# Substitutions in a minibinder against a Micromonospora GntR family regulator

Target, a GntR family transcriptional regulator: MIDFRAERAVYQQLADLLREEIASGRIGPGELLPSSKRLEQEHGVSRETVRRALAVLRGEGLIVTEPSYGTRVRVAEERKRVSVPRGASVISRPATAAEREQLDIPLGGHVLVVMVGGRVRGPVHAADRTELTTA

Starting minibinder, 68 residues: QKNYPYARVFDDGTIILNLDKVTFSRPTTFYVPSAHPDYLLLITARRDPKTGERRVTVDPVRKEDLEQ

In silico complex, binder last:
């Protein structure tokens, strides 16, 4: 539910609602989102608000827009699952230039390092291709 | 450096995550600073809808996509 009085911007609130629809599976992988016009009417928001909300979801990798074919929930590529032991820490830091080249990490990307007992456990992981799980 | 619920953020863009403190009762997201001036990092915590497994991701998001 969008709260026009809230400090959180309306386009961010719309992104939250759509993110929930995707996370719950009400809009499944590969399925079309409602059109921009439908979203405007349904939520009482402007076209610009819809554009901004979709840009957030696209930047998060949740949706893909094809100009002639609409916006769909992205079919997620499989991420490498990395189990994080209880009591462990995970360091996220900017990838070095060498790591970006070696691991094919885009500019602005991070690596993840699992720390157990103050020591590195395992390799450096590309954040954008990794999903952390807890024990 | 700044503190977030389960993340400690340093000025150089390093983040220390303590996943033991994450609440998975519902999907949550939050943004933290990135060392790259044009990006924020989106941290997402959720349960896999198929298996119920606890999942956390860290992904860059362009500030341009958030500021309009």
């Amino acid at each position: 539910m969008i709260d026009f009085r809230a400090e959180r911007a309306v386009y961010q609130q719309l992104a939250d609602l759509l993110r929930e629809e995707i996370a719950s599976g009400r809009i499944g992988p590969g399925e079309l989102l409602p059109s921009s016009k439908r979203l405007e009417q349904e939520h009482g928001v402007s076209r610009e608000t819809v554009r901004r909300a979709l840009a957030v979801l696209r930047g998060e990798g949740l949706i893909v827009t094809e100009p002639s074919y609409g916006t769909r929930v992205r079919v997620a590529e499989e991420r490498k699952r990395v189990s994080v032991p209880r009591g462990a820490s995970v360091i996220s830091r900017p990838a070095t230039a060498a790591e970006r080249e070696q691991l094919d990490i885009p500019l602005g990307g991070h690596v993840l390092v699992v720390m157990v007992g103050g020591r590195v456990r395992g390799p450096v992981h590309a954040a954008d291709r990794t999903e952390l799980t807890t024990a | 450096q700044k503190n977030y619920p389960y993340a400690r953020v340093f000025d150089d863009g390093t983040i220390i995550l303590n996943l033991d403190k994450v609440t998975f009762s519902r999907p949550t997201t939050f943004y933290v600073p990135s060392a790259h001036p044009d990006y924020l990092l989106l941290i997402t915590a959720r349960r896999d809808p198929k298996t119920g497994e606890r999942r956390v991701t860290v992904d860059p998001v362009r500030k341009e996509d958030l500021e309009q």

The site centres on two target strands, S89 to P94 and T130 to T134. Binder I15 and L17 pair backbone to backbone with target S92 and V90, while binder V56 pairs with target L132. Binder L19 reaches from a loop to target V84, L132 and T134. Binder H36, Y39 and L41 cover target L107, G108 and H110, and salt bridges engage target R79, R81 and E131.

Every structure and binding outcome here is computed, with nothing measured. The parent is the best design so far.

## Design 1: T14D and D65E

Set against the starting design, this variant is predicted to bind less well. Position 14, in strand 3, only grazes the target strand around S92, before and after. In the helix, E65 gives up a faint contact with target G59, and elsewhere binder E53 loses its salt bridge to target R81. Neither substitution can be singled out, and both are dropped.

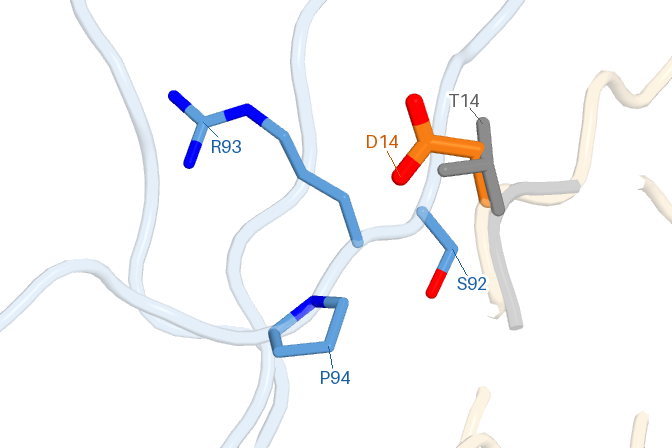
T14D beside target S92, R93 and P94, with the old binder overlaid on the new pose, the old side chain gray, the new orange and target residues blue. Here and below, any dashes link polar atoms that lie close in one sampled model; a bond that most other predictions lack is treated as absent in the text.

## Design 2: T57Y

With T57Y installed, the design is modelled as a superior binder. The strand 6 tyrosine lies against target R79 and E131 as threonine does, and adds a hydrogen bond to E131. That bond may outweigh the loss of the salt bridge from binder R46 to the same glutamate. This becomes the parent.

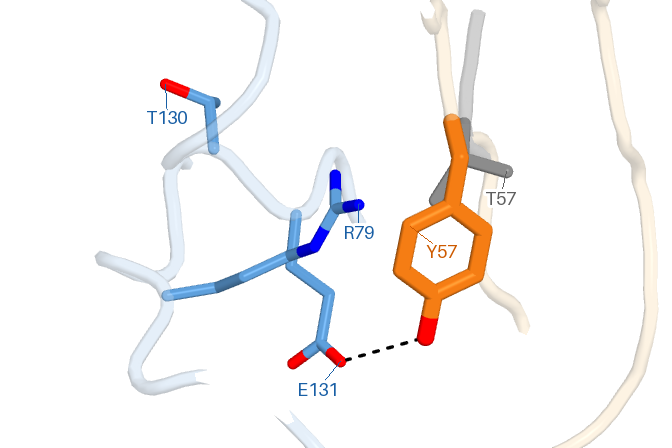
T57Y with target R79, T130 and E131.

## Design 3: L19R

With L19R, the binder is expected to hold the target less avidly. Leucine rests on nonpolar target V84 and L132. Arginine instead hydrogen bonds to the target backbone at V84 and T134, bringing its positive charge close to target R86. Strand pairing also slips, with binder I15 replacing L17 opposite target V90. Lost packing and charge repulsion are both plausible costs, and the parent stays.

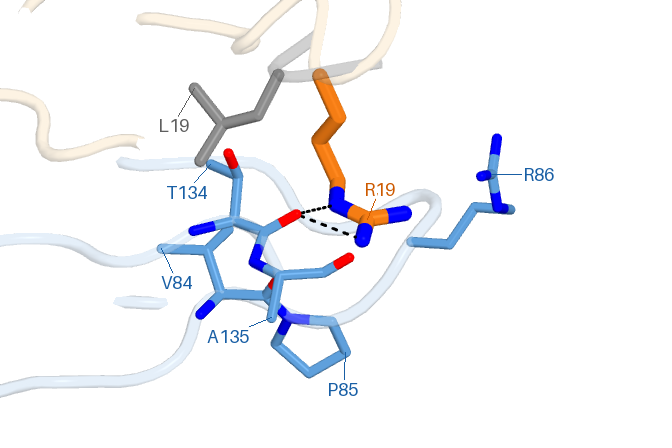
L19R overlaid near target V84, R86 and T134.

## Design 4: L17Y and V56E

The computed verdict on this pair is greatly reduced binding. In the parent, both residues pair with target strands and nestle against their partners, V90 and L132. The variant has no reliably predicted placement, so its contacts cannot be read. Added bulk or charge at these nonpolar spots may be responsible. Both substitutions are discarded.

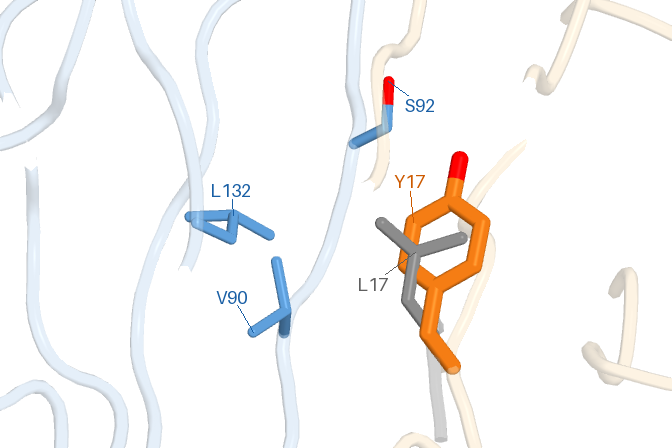
L17Y with target V90, S92 and L132.

## Design 5: F10L and Y57T

These substitutions make the binder inferior to the parent in predicted binding. Position 10, in strand 2, has no lasting target contact with either side chain. Restoring T57 removes the hydrogen bond to target E131, and binder R46 regains its salt bridge. Undoing design 2 could account for the decline, though the effect of F10L is unknown. The parent keeps F10 and Y57.

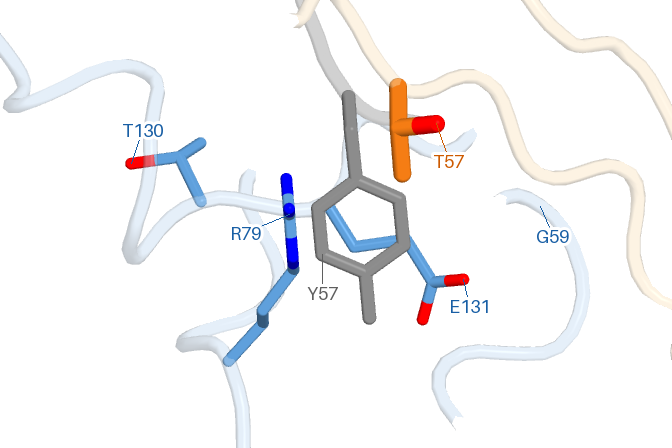
Y57T with target G59, R79, T130 and E131.

## Design 6: Y57T and P60A

Compared with the parent, this variant shows superior predicted binding. The Y57 hydrogen bond is again lost, and A60, like proline, only brushes the target near G108. Further along strand 6, however, binder R54 gains backbone pairing with target T134, and binder L19 and E53 reach target T133. Binder L42 leaves target E60.

The sequence differs from the start only by P60A, yet surpasses a design that beats the start, so the credit goes to alanine. Removing proline's backbone constraint may let the strand pair more fully. This becomes the parent.

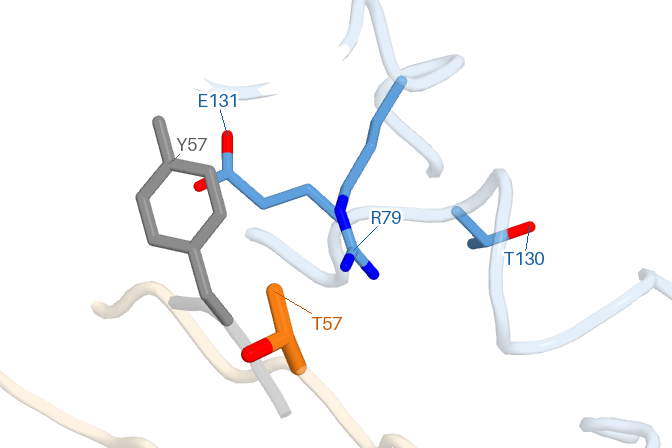
Y57T with target R79, T130 and E131.

## Design 7: L17Y and L41Q

With both installed, the design is predicted to be a far inferior binder. Y17 keeps its hold on target V90 and also touches S92. Q41, in strand 5, stays against target H110 and adds a hydrogen bond to the G108 backbone. Binder V58, however, loses target L112, a nonpolar contact that the additions may not repay. The individual effects are unresolved, and the parent stands.

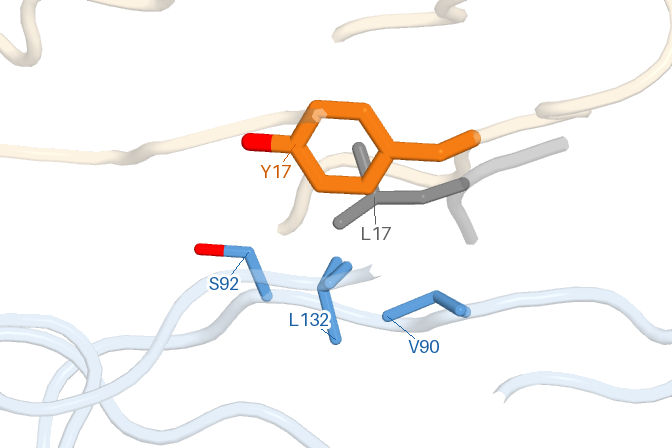
L17Y beside target V90, S92 and L132.

## Design 8: T29I

With T29I, the modelled binder may well bind less avidly. Threonine in strand 4 makes no consistent contact, whereas isoleucine reaches target R19, and binder P27 and Y31 engage target A23 and E60. Meanwhile binder H36 and Y39 lose target L107, and binder L19 loses target T133. The peripheral gains seem to come at the expense of the main site. T29 stays.

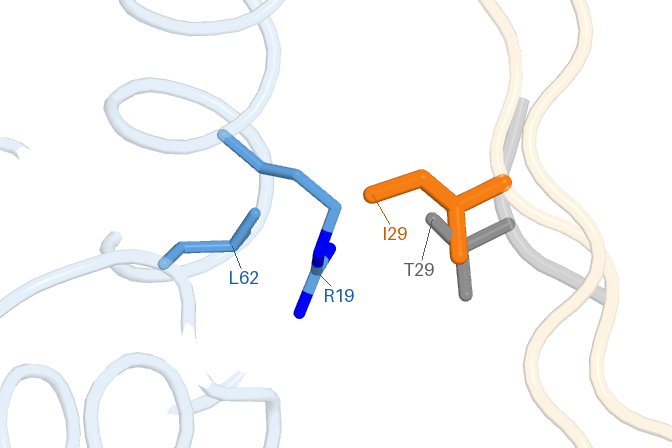
T29I overlaid near target R19 and L62.

## Design 9: L19E

The predicted verdict on L19E is sharply reduced binding. Leucine sits against target V84, L132, T133 and T134, while glutamate finds no stable partner. The binder shifts and strand 3 slips as in design 3. A carboxylate is probably too costly to bury on this largely nonpolar patch. The parent is retained.

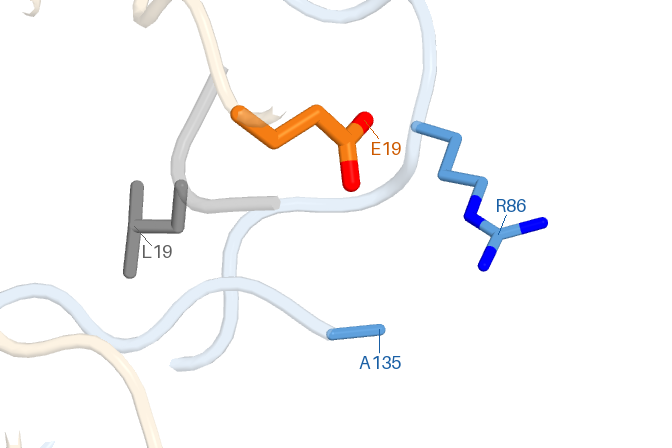
L19E overlaid near target R86 and A135.

## Design 10: L19A

L19A leaves the binder far below the parent in expected affinity. Of leucine's contacts, alanine keeps only a glancing one with target T134. The binder moves, its D20 loses the hydrogen bond to target G87, and its H36 and Y39 leave target L107. Since alanine is uncharged, the position appears to need nonpolar bulk as well as neutrality. L19 stays.

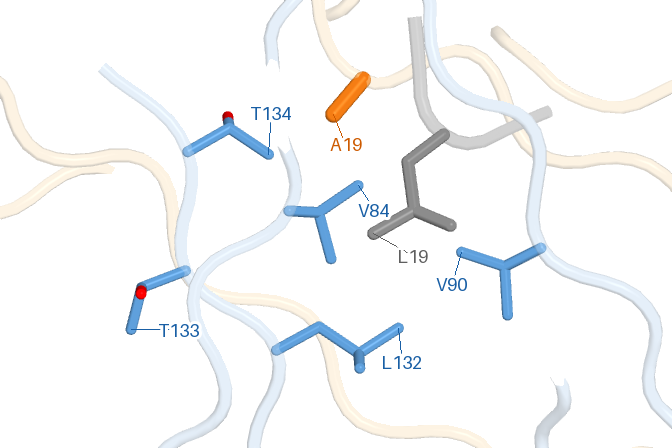
L19A with target V84, V90, L132, T133 and T134.

## Design 11: L41Q and V58Y

Set against the parent, this variant has far inferior computed binding. Q41 adds hydrogen bonds to target S92 and H110. Y58 spreads beyond valine's partner, target L112, onto V90 and S92. Binder L17 loses its side-chain contact with target V90, and L19 loses target V84 and L132. The larger ring may crowd out the leucines, but Q41 could contribute too. Neither is kept.

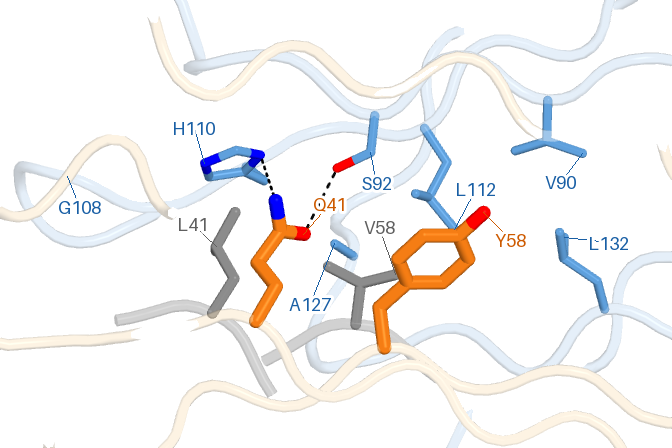
V58Y and L41Q amid target V90, S92, H110 and L112.

## Design 12: R54Y and R55Y

With these tyrosines in strand 6, the design is modelled as an inferior binder. The substitutions remove positive charges near target R86 and R81, and Y55 hydrogen bonds to R81. Yet position 54 loses its backbone pairing with target T134, and the binder V56 side chain leaves target L132. Strand fit seems to matter more than relief from repulsion. Both arginines stay.

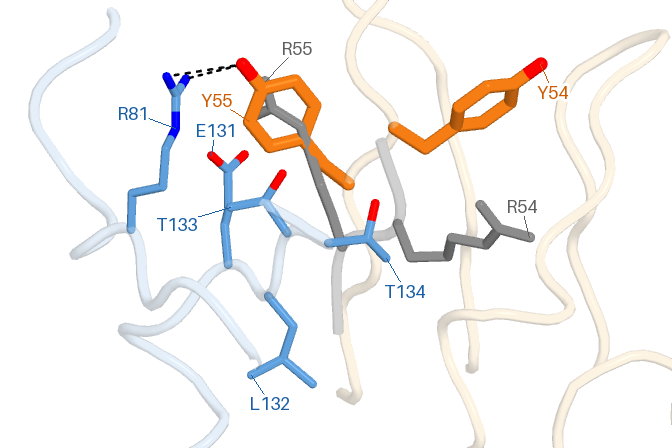
R54Y and R55Y with target R81 and E131 to T134.

## Design 13: F30L and R47K

With this pair, the binder is expected to bind more avidly. Neither position 30 in strand 4 nor position 47 in strand 5 holds a target contact, before or after, so the contacts do not explain the gain. An effect on the binder's own fold is possible. Both substitutions pass into the new parent.

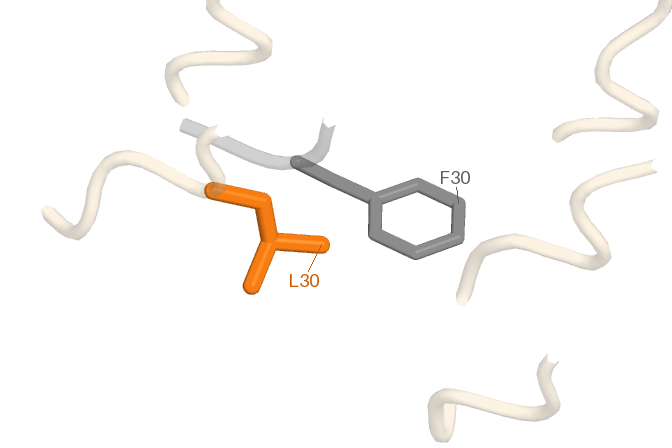
F30L, with no target residue near enough to draw.

## Design 14: T23D and Y39F

The computed verdict is essentially unchanged binding. Loop position 23 remains without a regular target partner. F39, in strand 5, loses tyrosine's hydrogen bond to the target L107 backbone but still lies against L107 and G108. The hydroxyl may be dispensable, although gains such as a salt bridge from binder R46 to target E131 could mask a cost. The parent stays.

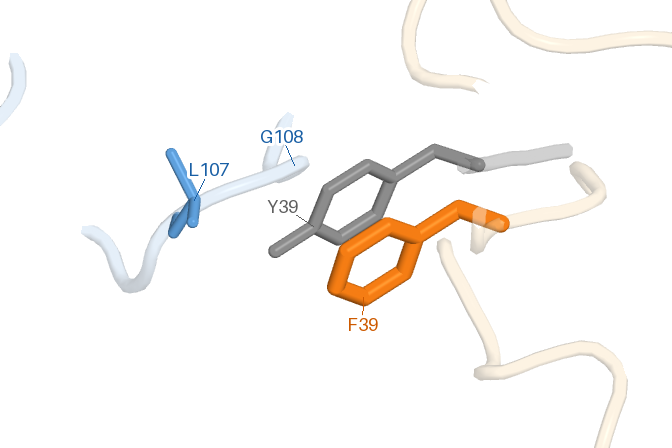
Y39F with target L107 and G108.

## Design 15: I15V and T44V

In predicted binding, the two valines put the design behind the parent. V15 preserves backbone pairing with target S92, and position 44 in strand 5 engages the target in neither form. Binder L19 loses target T133 and T134, and binder H36 loses target L107, suggesting an indirect effect from either substitution or both. They are dropped.

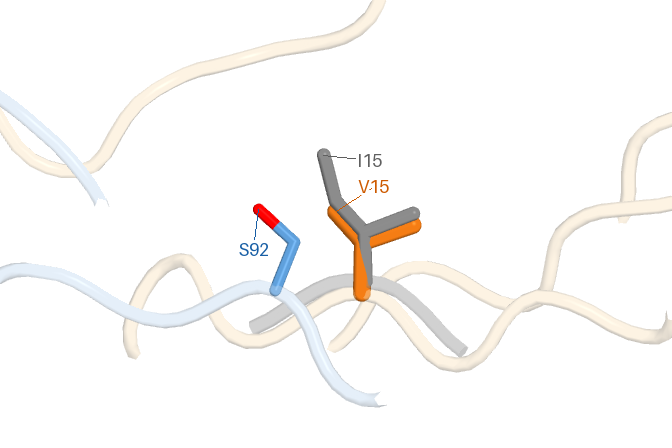
I15V with target S92.

## Design 16: H36M

Compared with the parent, H36M is practically indistinguishable in modelled binding. Histidine in this loop touches target L107, and methionine extends the contact to P94 and G108. The flexible nonpolar chain seems to fit, but the wider coverage brings no clear benefit. H36 stays.

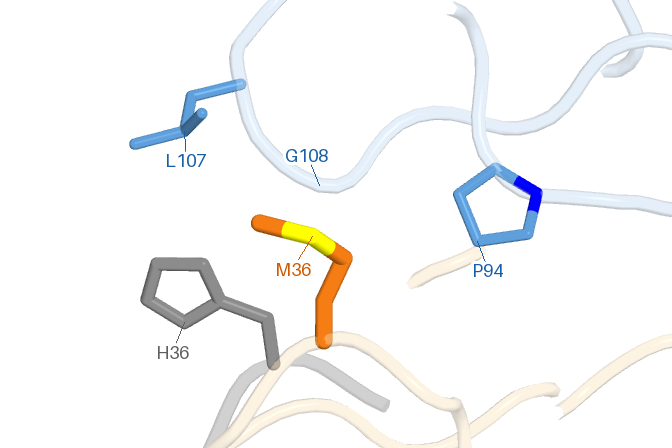
H36M with target P94, L107 and G108.

## Design 17: D65S

With D65S installed, the design is predicted to be a roughly equivalent binder. Aspartate in the binder's helix has no persistent contact, while serine settles against target V56. This small contact apparently adds little, and the parent is unchanged.

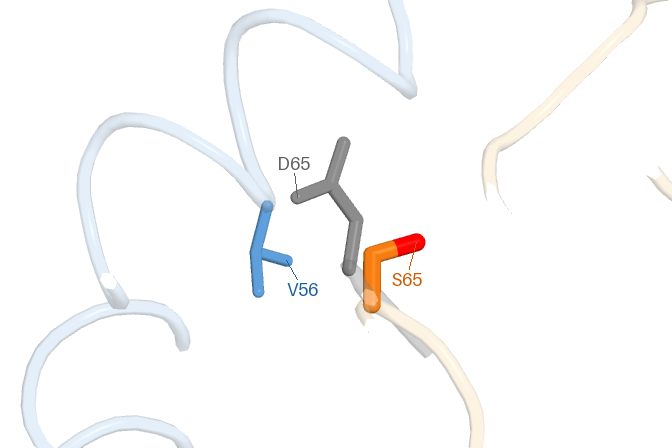
D65S overlaid near target V56.

## Design 18: E67L

With E67L, the binder is expected to bind much as before. Neither side chain at this helix position reliably meets the target. Binder E53 loses its salt bridge to target R81 without evident cost, which suggests that the same loss does not by itself explain design 1. E67 stays.

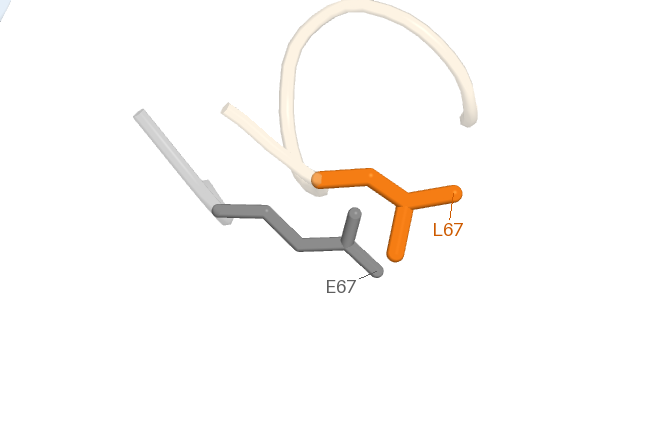
E67L, with no target residue close enough to show.

## The best design

Design 13 is the best overall. It carries F30L, R47K and P60A, with a confidently modelled interface and far better predicted binding than the start.

Final sequence: QKNYPYARVFDDGTIILNLDKVTFSRPTTLYVPSAHPDYLLLITARKDPKTGERRVTVDAVRKEDLEQ

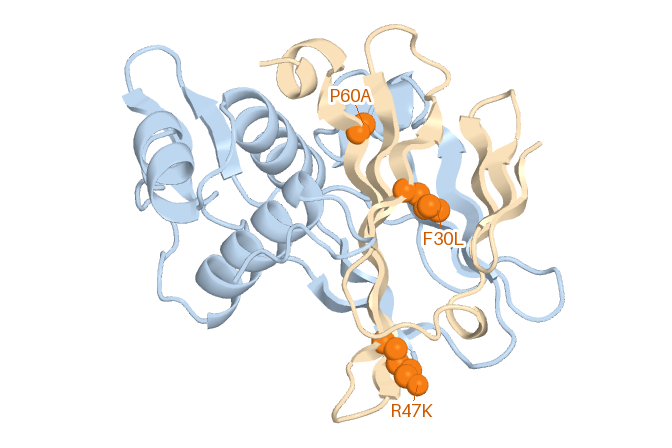
The final complex, with the target pale blue, the binder pale orange and side chains that differ from the start as orange spheres.

## What this target wants from a binder

The predictions favor backbone pairing along both target strands: binder I15 and L17 with target S92 and V90, and binder R54 and V56 with target T134 and L132. Alanine is preferred to proline at binder position 60, apparently because it extends this pairing. None of the retained substitutions makes substantial contact itself, so positions that support the interface also deserve attention.

The clearest side-chain preference is for a sizeable nonpolar residue at binder position 19, against target V84 and L132, where leucine outperforms arginine, glutamate and alanine. The predictions also favor keeping aliphatic binder L17, L41, V56 and V58 against target V90, H110, L132 and L112, respectively, although that evidence comes from paired substitutions.

The rim looks more tolerant. Near target L107, the binder accepts histidine or methionine at 36 and tyrosine or phenylalanine at 39. Binder E53, R55 and D59 supply complementary charges to target R81, E131 and R79, though the E53 bridge appears dispensable.

The predictions argue against charging or shrinking binder position 19, adding bulky rings or polar groups among the central aliphatic contacts, and gaining new contacts at the price of strand pairing or existing nonpolar packing.